# Designing a minibinder against a NusB/RsmB/TIM44 domain-containing protein

The target was a NusB/RsmB/TIM44 domain-containing protein from Pseudomonadota.

Target sequence: MTNVKNNSRLIIVQLLYSYYLNQEKLLFDFKNPYKRFIKKICNGVIENNLVLEEKLINFLDKKFDLKNFEIIFSIILKSAIYEIFIYKKTPFKVVIDEYLKITKMFLNDKQKNIINAVLDKIAKSA

Starting binder: QSRFKKMYENAMEMIEEYGESDEEILKEAKKIKKEGKPDEESVNKLMLLAAKAETNLYSEEEEEEEE

Modelled complex:
């Protein structure tokens, strides 16, 4: 009952992965203490997709083309950008740390190094 | 090929850790595991299953979505 483990951002990334691949509306009819947070971030990223992609491109070195990355790469970064610049209710250092943990779970060393660099640029702009 | 391997393994691990009490989730994951291909389609299915398993972690009494 008193489990304090917070996997909400992992769930967000997993749900958004399904959304972007299937293009189906997400349902949040589950029983999780972070349900409102998960719903807010997922819907926020989806509703602000174009703005978030523009911001991501500005943080990404111009020699890189976003379409050459796995979709999970863009999801992690757009979620972090949304939380830091639009949602603005979680300290940016916490947001960065949480998405770095998620990056380590999903991406190879090359992609992880690129995300680390982008997240560092985001942190310096926050 | 193996570029999806890490996402596949992570999703499967989450399903096994959090899905123990949901036989439907475990059955679907086992079917995908028998095919043994860490490709985009398998990862897509496993990601959703992992999220479902993880969302069922907590008691219903802790959250009411109404207003």
């Amino acid at each position: 009952m008193t489990n304090v483990k917070n996997n909400s951002r992992l769930i967000i990334v997993q749900l958004l992965y399904s959304y972007y691949l299937n293009q189906e509306k997400l349902l949040f009819d589950f029983k999780n203490p972070y349900k409102r947070f998960i719903k807010k971030i997922c819907n926020g990223v989806i509703e602000n997709n174009l703005v978030l992609e523009e911001k991501l491109i500005n943080f990404l070195d111009k020699k890189f083309d976003l379409k050459n990355f796995e979709i999970i790469f863009s999801i992690i970064l757009k979620s972090a950008i949304y939380e830091i610049f639009i949602y603005k209710k979680t300290p940016f250092k916490v947001v960065i740390d949480e998405y770095l943990k998620i990056t380590k779970m999903f991406l190879n060393d090359k992609q992880k190094n690129i995300i680390n660099a982008v997240l560092d640029k985001i942190a310096k702009s926050a | 090929q193996s570029r999806f391997k890490k996402m596949y393994e992570n999703a499967m691990e989450m399903i096994e850790e959090y899905g123990e009490s949901d036989e439907e989730i475990l059955k679907e994951a086992k079917k995908i595991k028998k095919e043994g291909k860490p490709d985009e389609e398998s990862v897509n299915k496993l990601m959703l299953l992992a999220a479902k398993a993880e969302t069922n972690l907590y008691s219903e009494e802790e959250e009411e979505e109404e207003e």

All structures and effects on binding were computational predictions, not measurements.

## 1. T55→N

Benchmarked against the starting design, which served as the first reference, the T55→N candidate ranked about equally for predicted binding. The swap exchanged one small polar side chain for another in binder helix 3. Neither design could be placed reliably on the target, and T55 stayed.

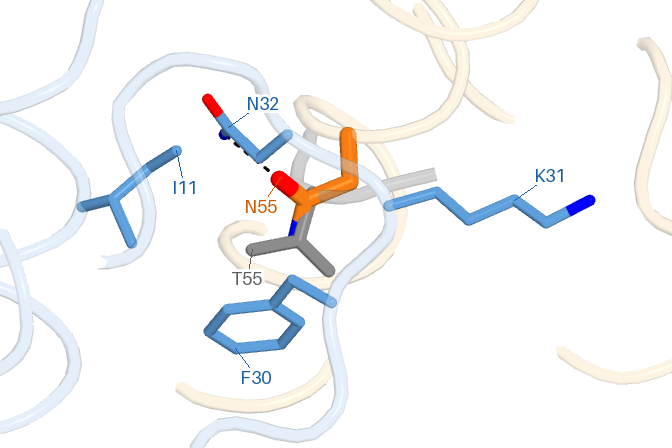
T55→N with target I11, F30, K31 and N32, showing the old side chain in gray, the new one in orange and target residues in blue. Only one of the repeated predictions is pictured each time, with dashes for its possible hydrogen bonds; the text counts only contacts that most of the models share.

## 2. E40→W

Introducing E40→W brought a decline in predicted binding. A bulky aromatic replaced an acid in helix 3, but with both poses uncertain, no contact could explain the loss. The reference was unchanged.

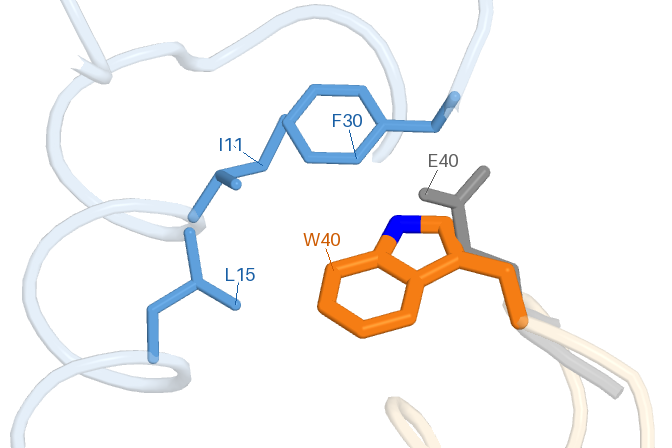
E40→W with target I11, L15 and F30, the old binder overlaid on the new pose.

## 3. F4→E, N44→W

Here F4→E and N44→W were examined together, and modelled binding was diminished. Helix 1 traded a ring for a charge, while helix 3 gained a ring. The binding mode remained unresolved, leaving the cause unknown, and both swaps were dropped.

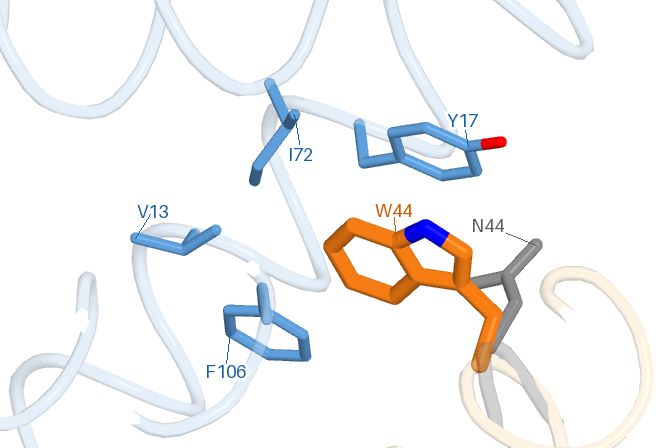
N44→W with target V13, Y17, I72 and F106, the old binder overlaid on the new pose.

## 4. R3→H, Y58→W

The computed binding verdict on R3→H with Y58→W was roughly steady. Unlike the reference, this candidate took a definite pose. In helix 1, H3 hydrogen-bonded to target E70 and touched target L107; in helix 3, W58 lay against target loop residues V4 to N7, N32 and P33. These plausible contacts brought no clear advantage, so neither swap was kept.

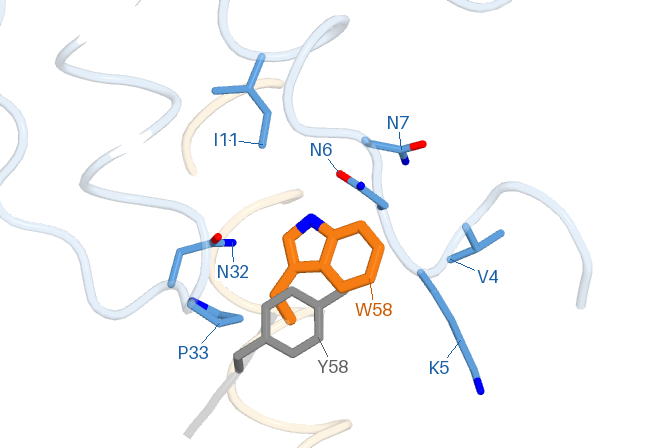
Y58→W with target V4 to N7, I11, N32 and P33.

## 5. T55→I

With T55→I in place, the target was predicted to be engaged better than by the reference. The binder now settled with I55 against target I11 and F30, its backbone hydrogen-bonded to target N32. Isoleucine retained threonine's branched shape without the hydroxyl, which probably suited this hydrophobic patch as polar threonine and asparagine had not. The candidate became the reference.

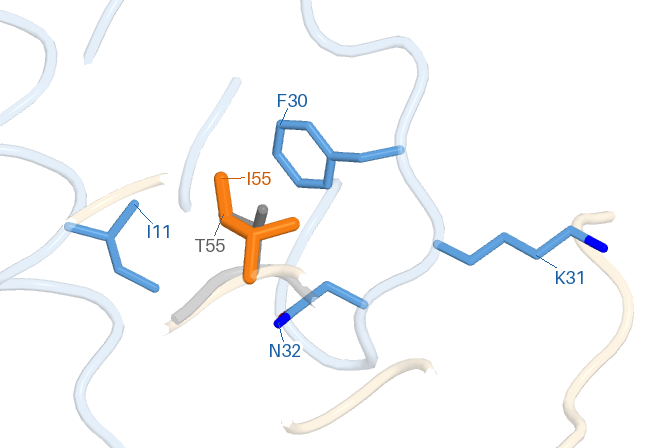
T55→I with target I11, F30, K31 and N32.

## 6. M14→L, S59→A

The interaction made by the M14→L, S59→A candidate gained greatly in predicted strength. In helix 1, M14 had touched target L10, M105 and F106. L14 held the first two, while binder N10 picked up target F106. In helix 3, A59 rested on target K31 as serine had.

Such modest contact changes hardly explained so large a gain. Leucine's lower flexibility and alanine's preference for helices may have contributed, but their effects were not separated. Both were carried forward.

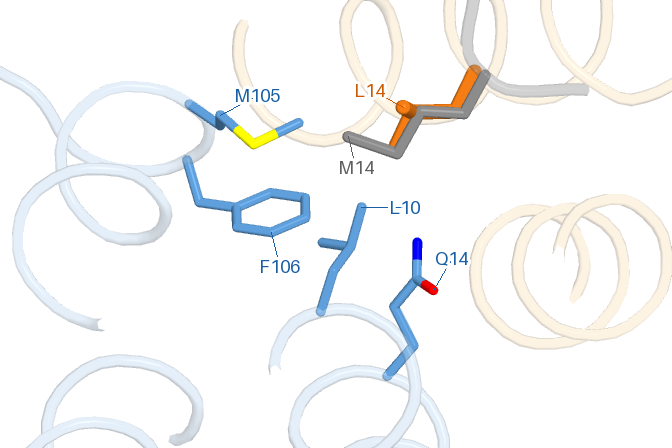
M14→L with target L10, Q14, M105 and F106.

## 7. E54→I

Benchmarked against the reference, the E54→I candidate ranked far lower for predicted binding. In helix 3, E54 had lain against target L10 and I11 and hydrogen-bonded to target Q14. Isoleucine could not make that bond, and the pose became uncertain. This particular binder may have depended on the polar link, and E54 stayed.

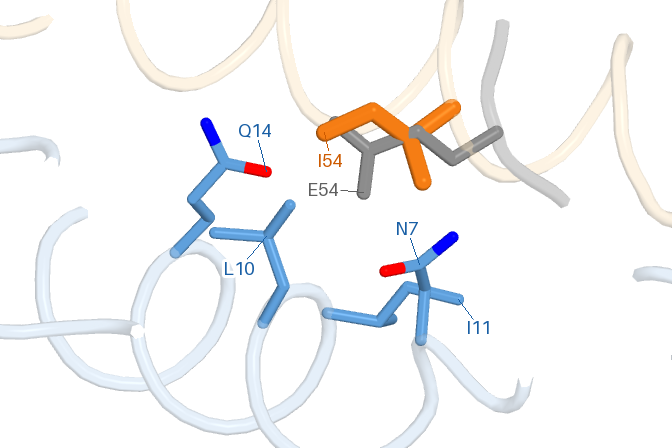
E54→I with target N7, L10, I11 and Q14.

## 8. I55→Y

Introducing I55→Y produced a steep decline in predicted binding. Isoleucine had fitted against target I11 and F30, whereas the tyrosine candidate found no dependable placement. A long, hydroxyl-tipped ring was probably a poor match for that patch. The reference kept I55.

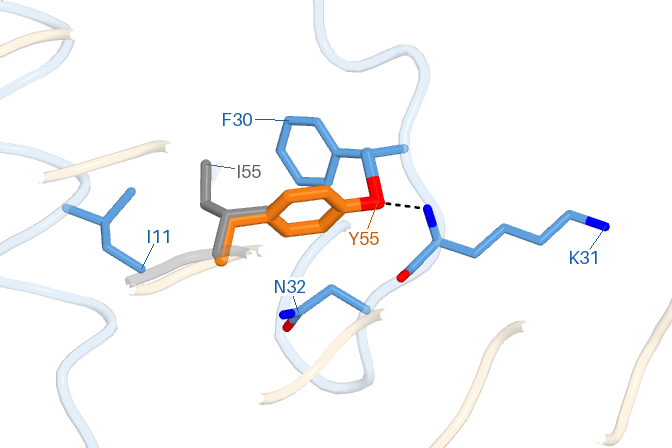
I55→Y with target I11, F30, K31 and N32.

## 9. N10→T, L48→G, Y58→E

Here N10→T, L48→G and Y58→E were examined, and computed binding was enhanced. In helix 1, T10 preserved contact with target M105 and F106 and added a hydrogen bond to the M105 backbone. In helix 3, G48 gave up leucine's contact with target S18.

Binder Y58 had hydrogen-bonded to the target K5 backbone; E58 instead bonded to the target N7 backbone and to target N32, while staying against target P33. A carboxylate, being a good hydrogen-bond acceptor, plausibly suited these polar loops, although no swap was tested alone. All three entered the reference.

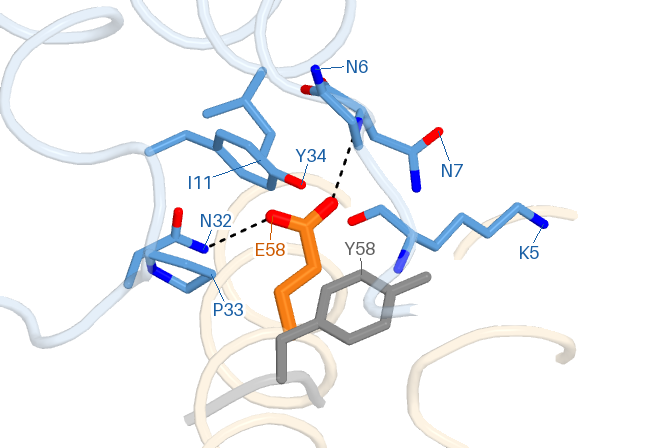
Y58→E with target K5, N7, N32, P33 and Y34.

## 10. F4→E, L14→Y, I55→L, E58→F

The verdict on F4→E, L14→Y, I55→L and E58→F was sharply worsened predicted binding. No trustworthy pose emerged, but the old contacts suggested several hazards. Binder F4 had touched target E70, which might repel an acid. Tyrosine might crowd target L10 and M105, leucine altered the shape offered to target I11 and F30, and phenylalanine could not replace the hydrogen bonds of binder E58. All were discarded, with no single cause identified.

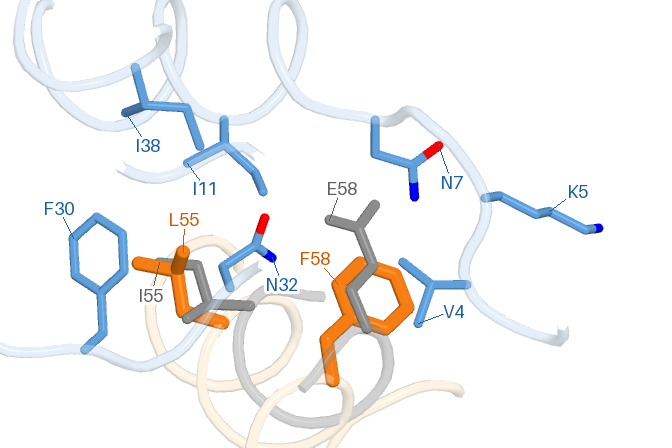
E58→F and I55→L with target N7, I11, F30 and N32.

## 11. E28→Q, E35→A, S42→A, N44→G

With E28→Q, E35→A, S42→A and N44→G in place, modelled engagement was far worse than for the reference. Binder positions 28 and 35 in helix 2 and 42 in helix 3 made no lasting target contact before or after. N44 had touched target L21 and hydrogen-bonded to target N22; G44 bonded through its backbone to target S18 instead.

Elsewhere, binder K6 and Y18 lost hydrogen bonds to target K104 and N7, respectively. Glycine may have loosened helix 3, or the other swaps may have disturbed the fold. None was retained.

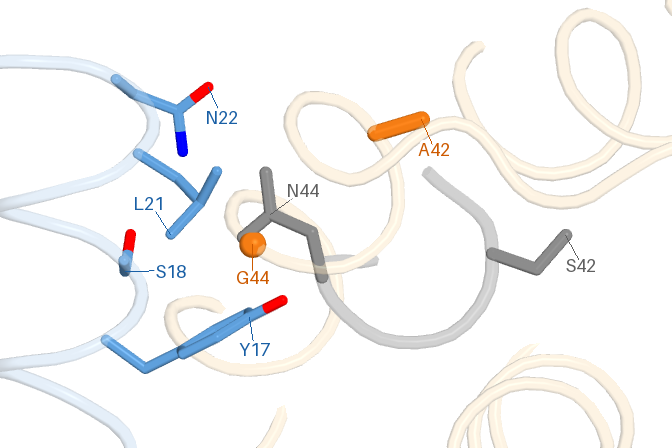
N44→G and S42→A with target Y17, S18, L21 and N22.

## 12. N44→A, E62→A

The interaction made by the N44→A, E62→A candidate gained predicted strength over the reference. A44 kept contact with target L21, added target Y17 and now used its backbone to bond to target N22. Farther along helix 3, A62 touched target P33 as glutamate had.

Other contacts shifted, with binder A51 moving from target Q14 to L15. Alanine may have allowed close approach while supporting the helix better than glycine, but the gain belonged to the pair, and both were kept.

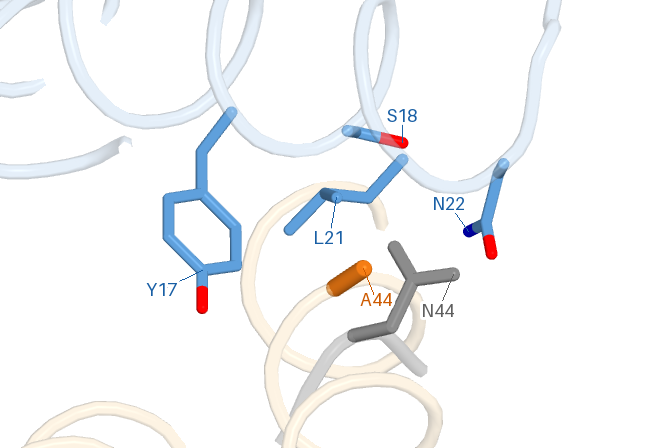
N44→A with target Y17, S18, L21 and N22.

## 13. F4→Y, E20→K, E40→Q, E54→I

Benchmarked against the reference, the candidate with F4→Y, E20→K, E40→Q and E54→I ranked higher for predicted binding. F4 had only grazed target Y17, whereas Y4 leaned on target E70. Q40 stayed against target L21 and hydrogen-bonded to target E70, its amide supplying a donor that glutamate lacked. Binder loop position 20 remained without steady contact.

I54 lost the bond to target Q14 but lay against target N7, L10 and I11. Alone, this swap had been very costly in candidate 7, so intervening or accompanying swaps perhaps made that bond dispensable. All four were carried forward.

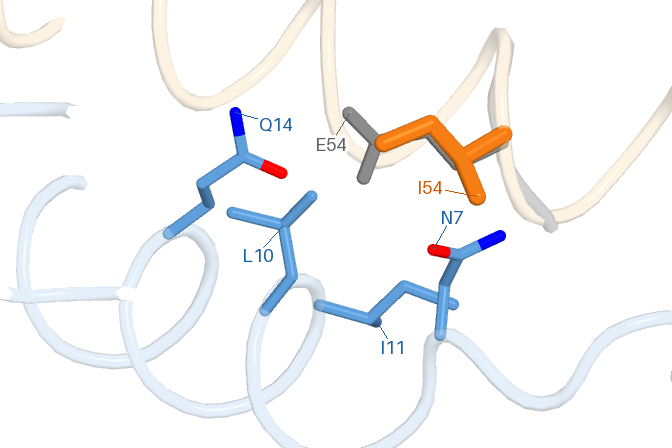
E54→I with target N7, L10, I11 and Q14.

## 14. E63→D

Introducing E63→D gave no appreciable shift in predicted binding. Near the end of helix 3, either acid formed a salt bridge with target K31, suggesting that side-chain length mattered little there. The reference kept E63.

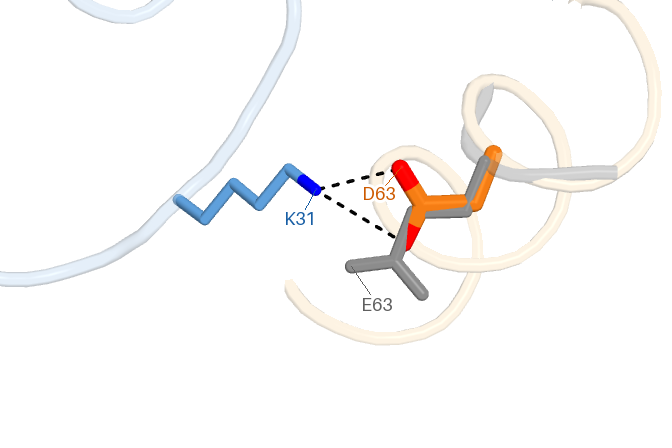
E63→D with target K31.

## 15. M47→Q, I55→W, E58→Y

Here M47→Q, I55→W and E58→Y, all in helix 3, were examined, and computed binding was greatly diminished. Q47 retained methionine's contacts with target Q14, Y17 and F106 and added a hydrogen bond to Q14. Y58 bonded to the backbone of target V4, N7 and S8.

However, W55 left target I11 for L15, neither binder position 55 nor 58 still bonded to target N32, and binder M7 lost target Y17 and E70. The larger rings may have displaced the binder at a cost that new hydrogen bonds could not repay. The reference stood.

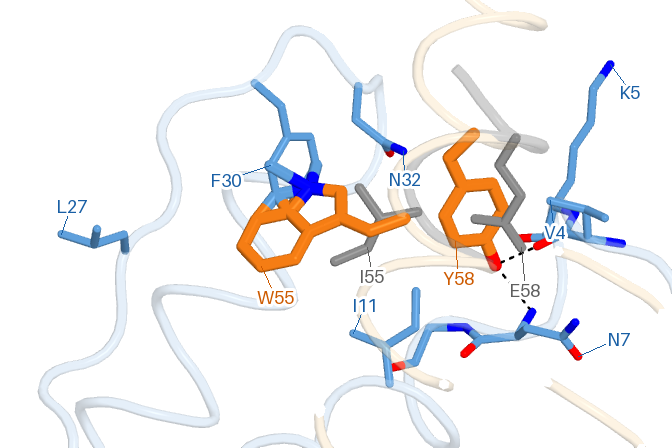
E58→Y and I55→W with target V4, N7, S8, I11, F30 and N32.

## 16. M7→V, A44→I, E61→S, E63→Y

The verdict on M7→V, A44→I, E61→S and E63→Y was worsened predicted binding. In helix 1, the shorter V7 reached target Y17 and F106 but no longer E70 or I72. In helix 3, I44 lost target Y17 and N22, S61 only brushed target V4, and Y63 touched target K31 without the former salt bridge. Any of these losses could have contributed, and the swaps were dropped.

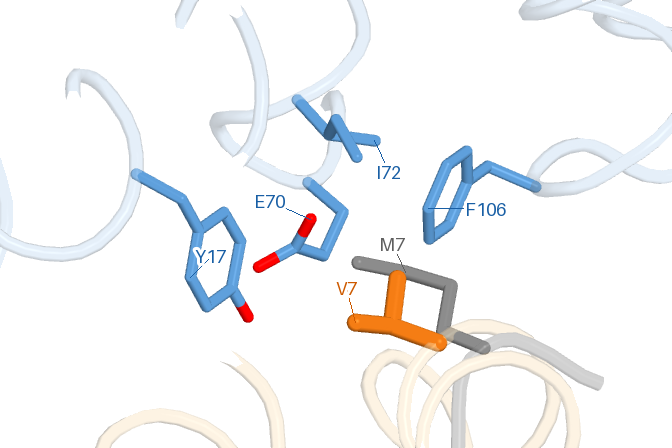
M7→V with target Y17, E70, I72 and F106.

## 17. T10→M, Y18→R, A50→D, A62→V

With T10→M, Y18→R, A50→D and A62→V in place, predicted engagement was far worse than for the reference. The helix 1 swaps removed hydroxyl-bearing residues that had bonded to target M105 and N7. In helix 3, aspartate added charge where alanine had skimmed target Q14, and valine added bulk where alanine had met target P33. Without a reliable pose, these remained only possible causes, and none of the swaps was kept.

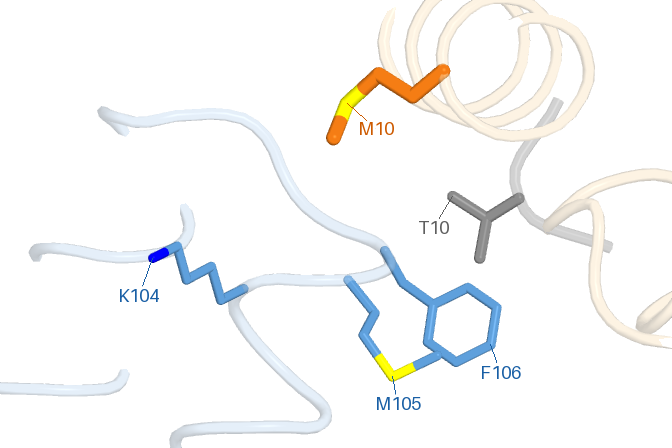
T10→M with target K104, M105 and F106, the candidate overlaid on the reference pose.

## The final design and what the predictions favored

Candidate 13 was the best overall, with a confidently modelled interface and predicted binding far better than at the start.

Final binder: QSRYKKMYETAMELIEEYGKSDEEILKEAKKIKKEGKPDQESVAKLMGLAAKAIINLEAEEAEEEEE

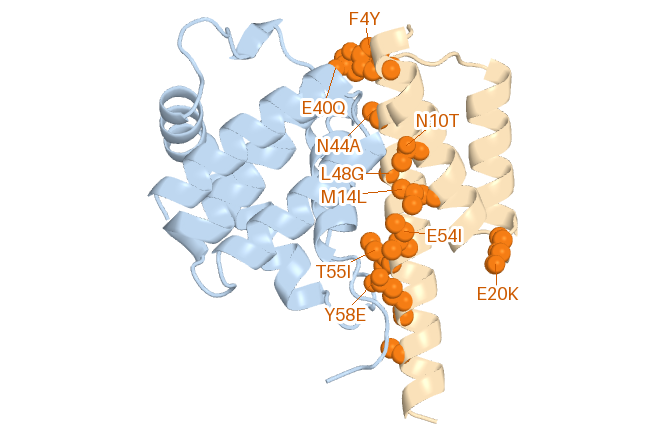
The final complex, with the target in pale blue, the binder in pale orange and side chains that differ from the start as orange spheres.

The predictions favored an interface carried by binder helices 1 and 3. The clearest single preference was isoleucine at position 55, against target I11 and F30. Other preferences were inferred from grouped swaps and modelled contacts: long, nonpolar M7 and M47 against target Y17 and F106, aliphatic L14 beside target L10 and M105, and small A44 near target Y17 and L21.

Around this nonpolar center, the favored binder offered well-placed polar groups. K6 and T10 bonded to the target backbone around M105, Q40 to target E70, and E58 to target N7 and N32. Either acid at binder position 63 paired with target K31.

The predictions argued against large aromatics at binder position 55 and, less directly, against glycine or bulky residues at 44, shortening M7, or trading E58 for a ring. Position 54 depended on context: isoleucine was disfavored as an early lone swap and accommodated only alongside other changes.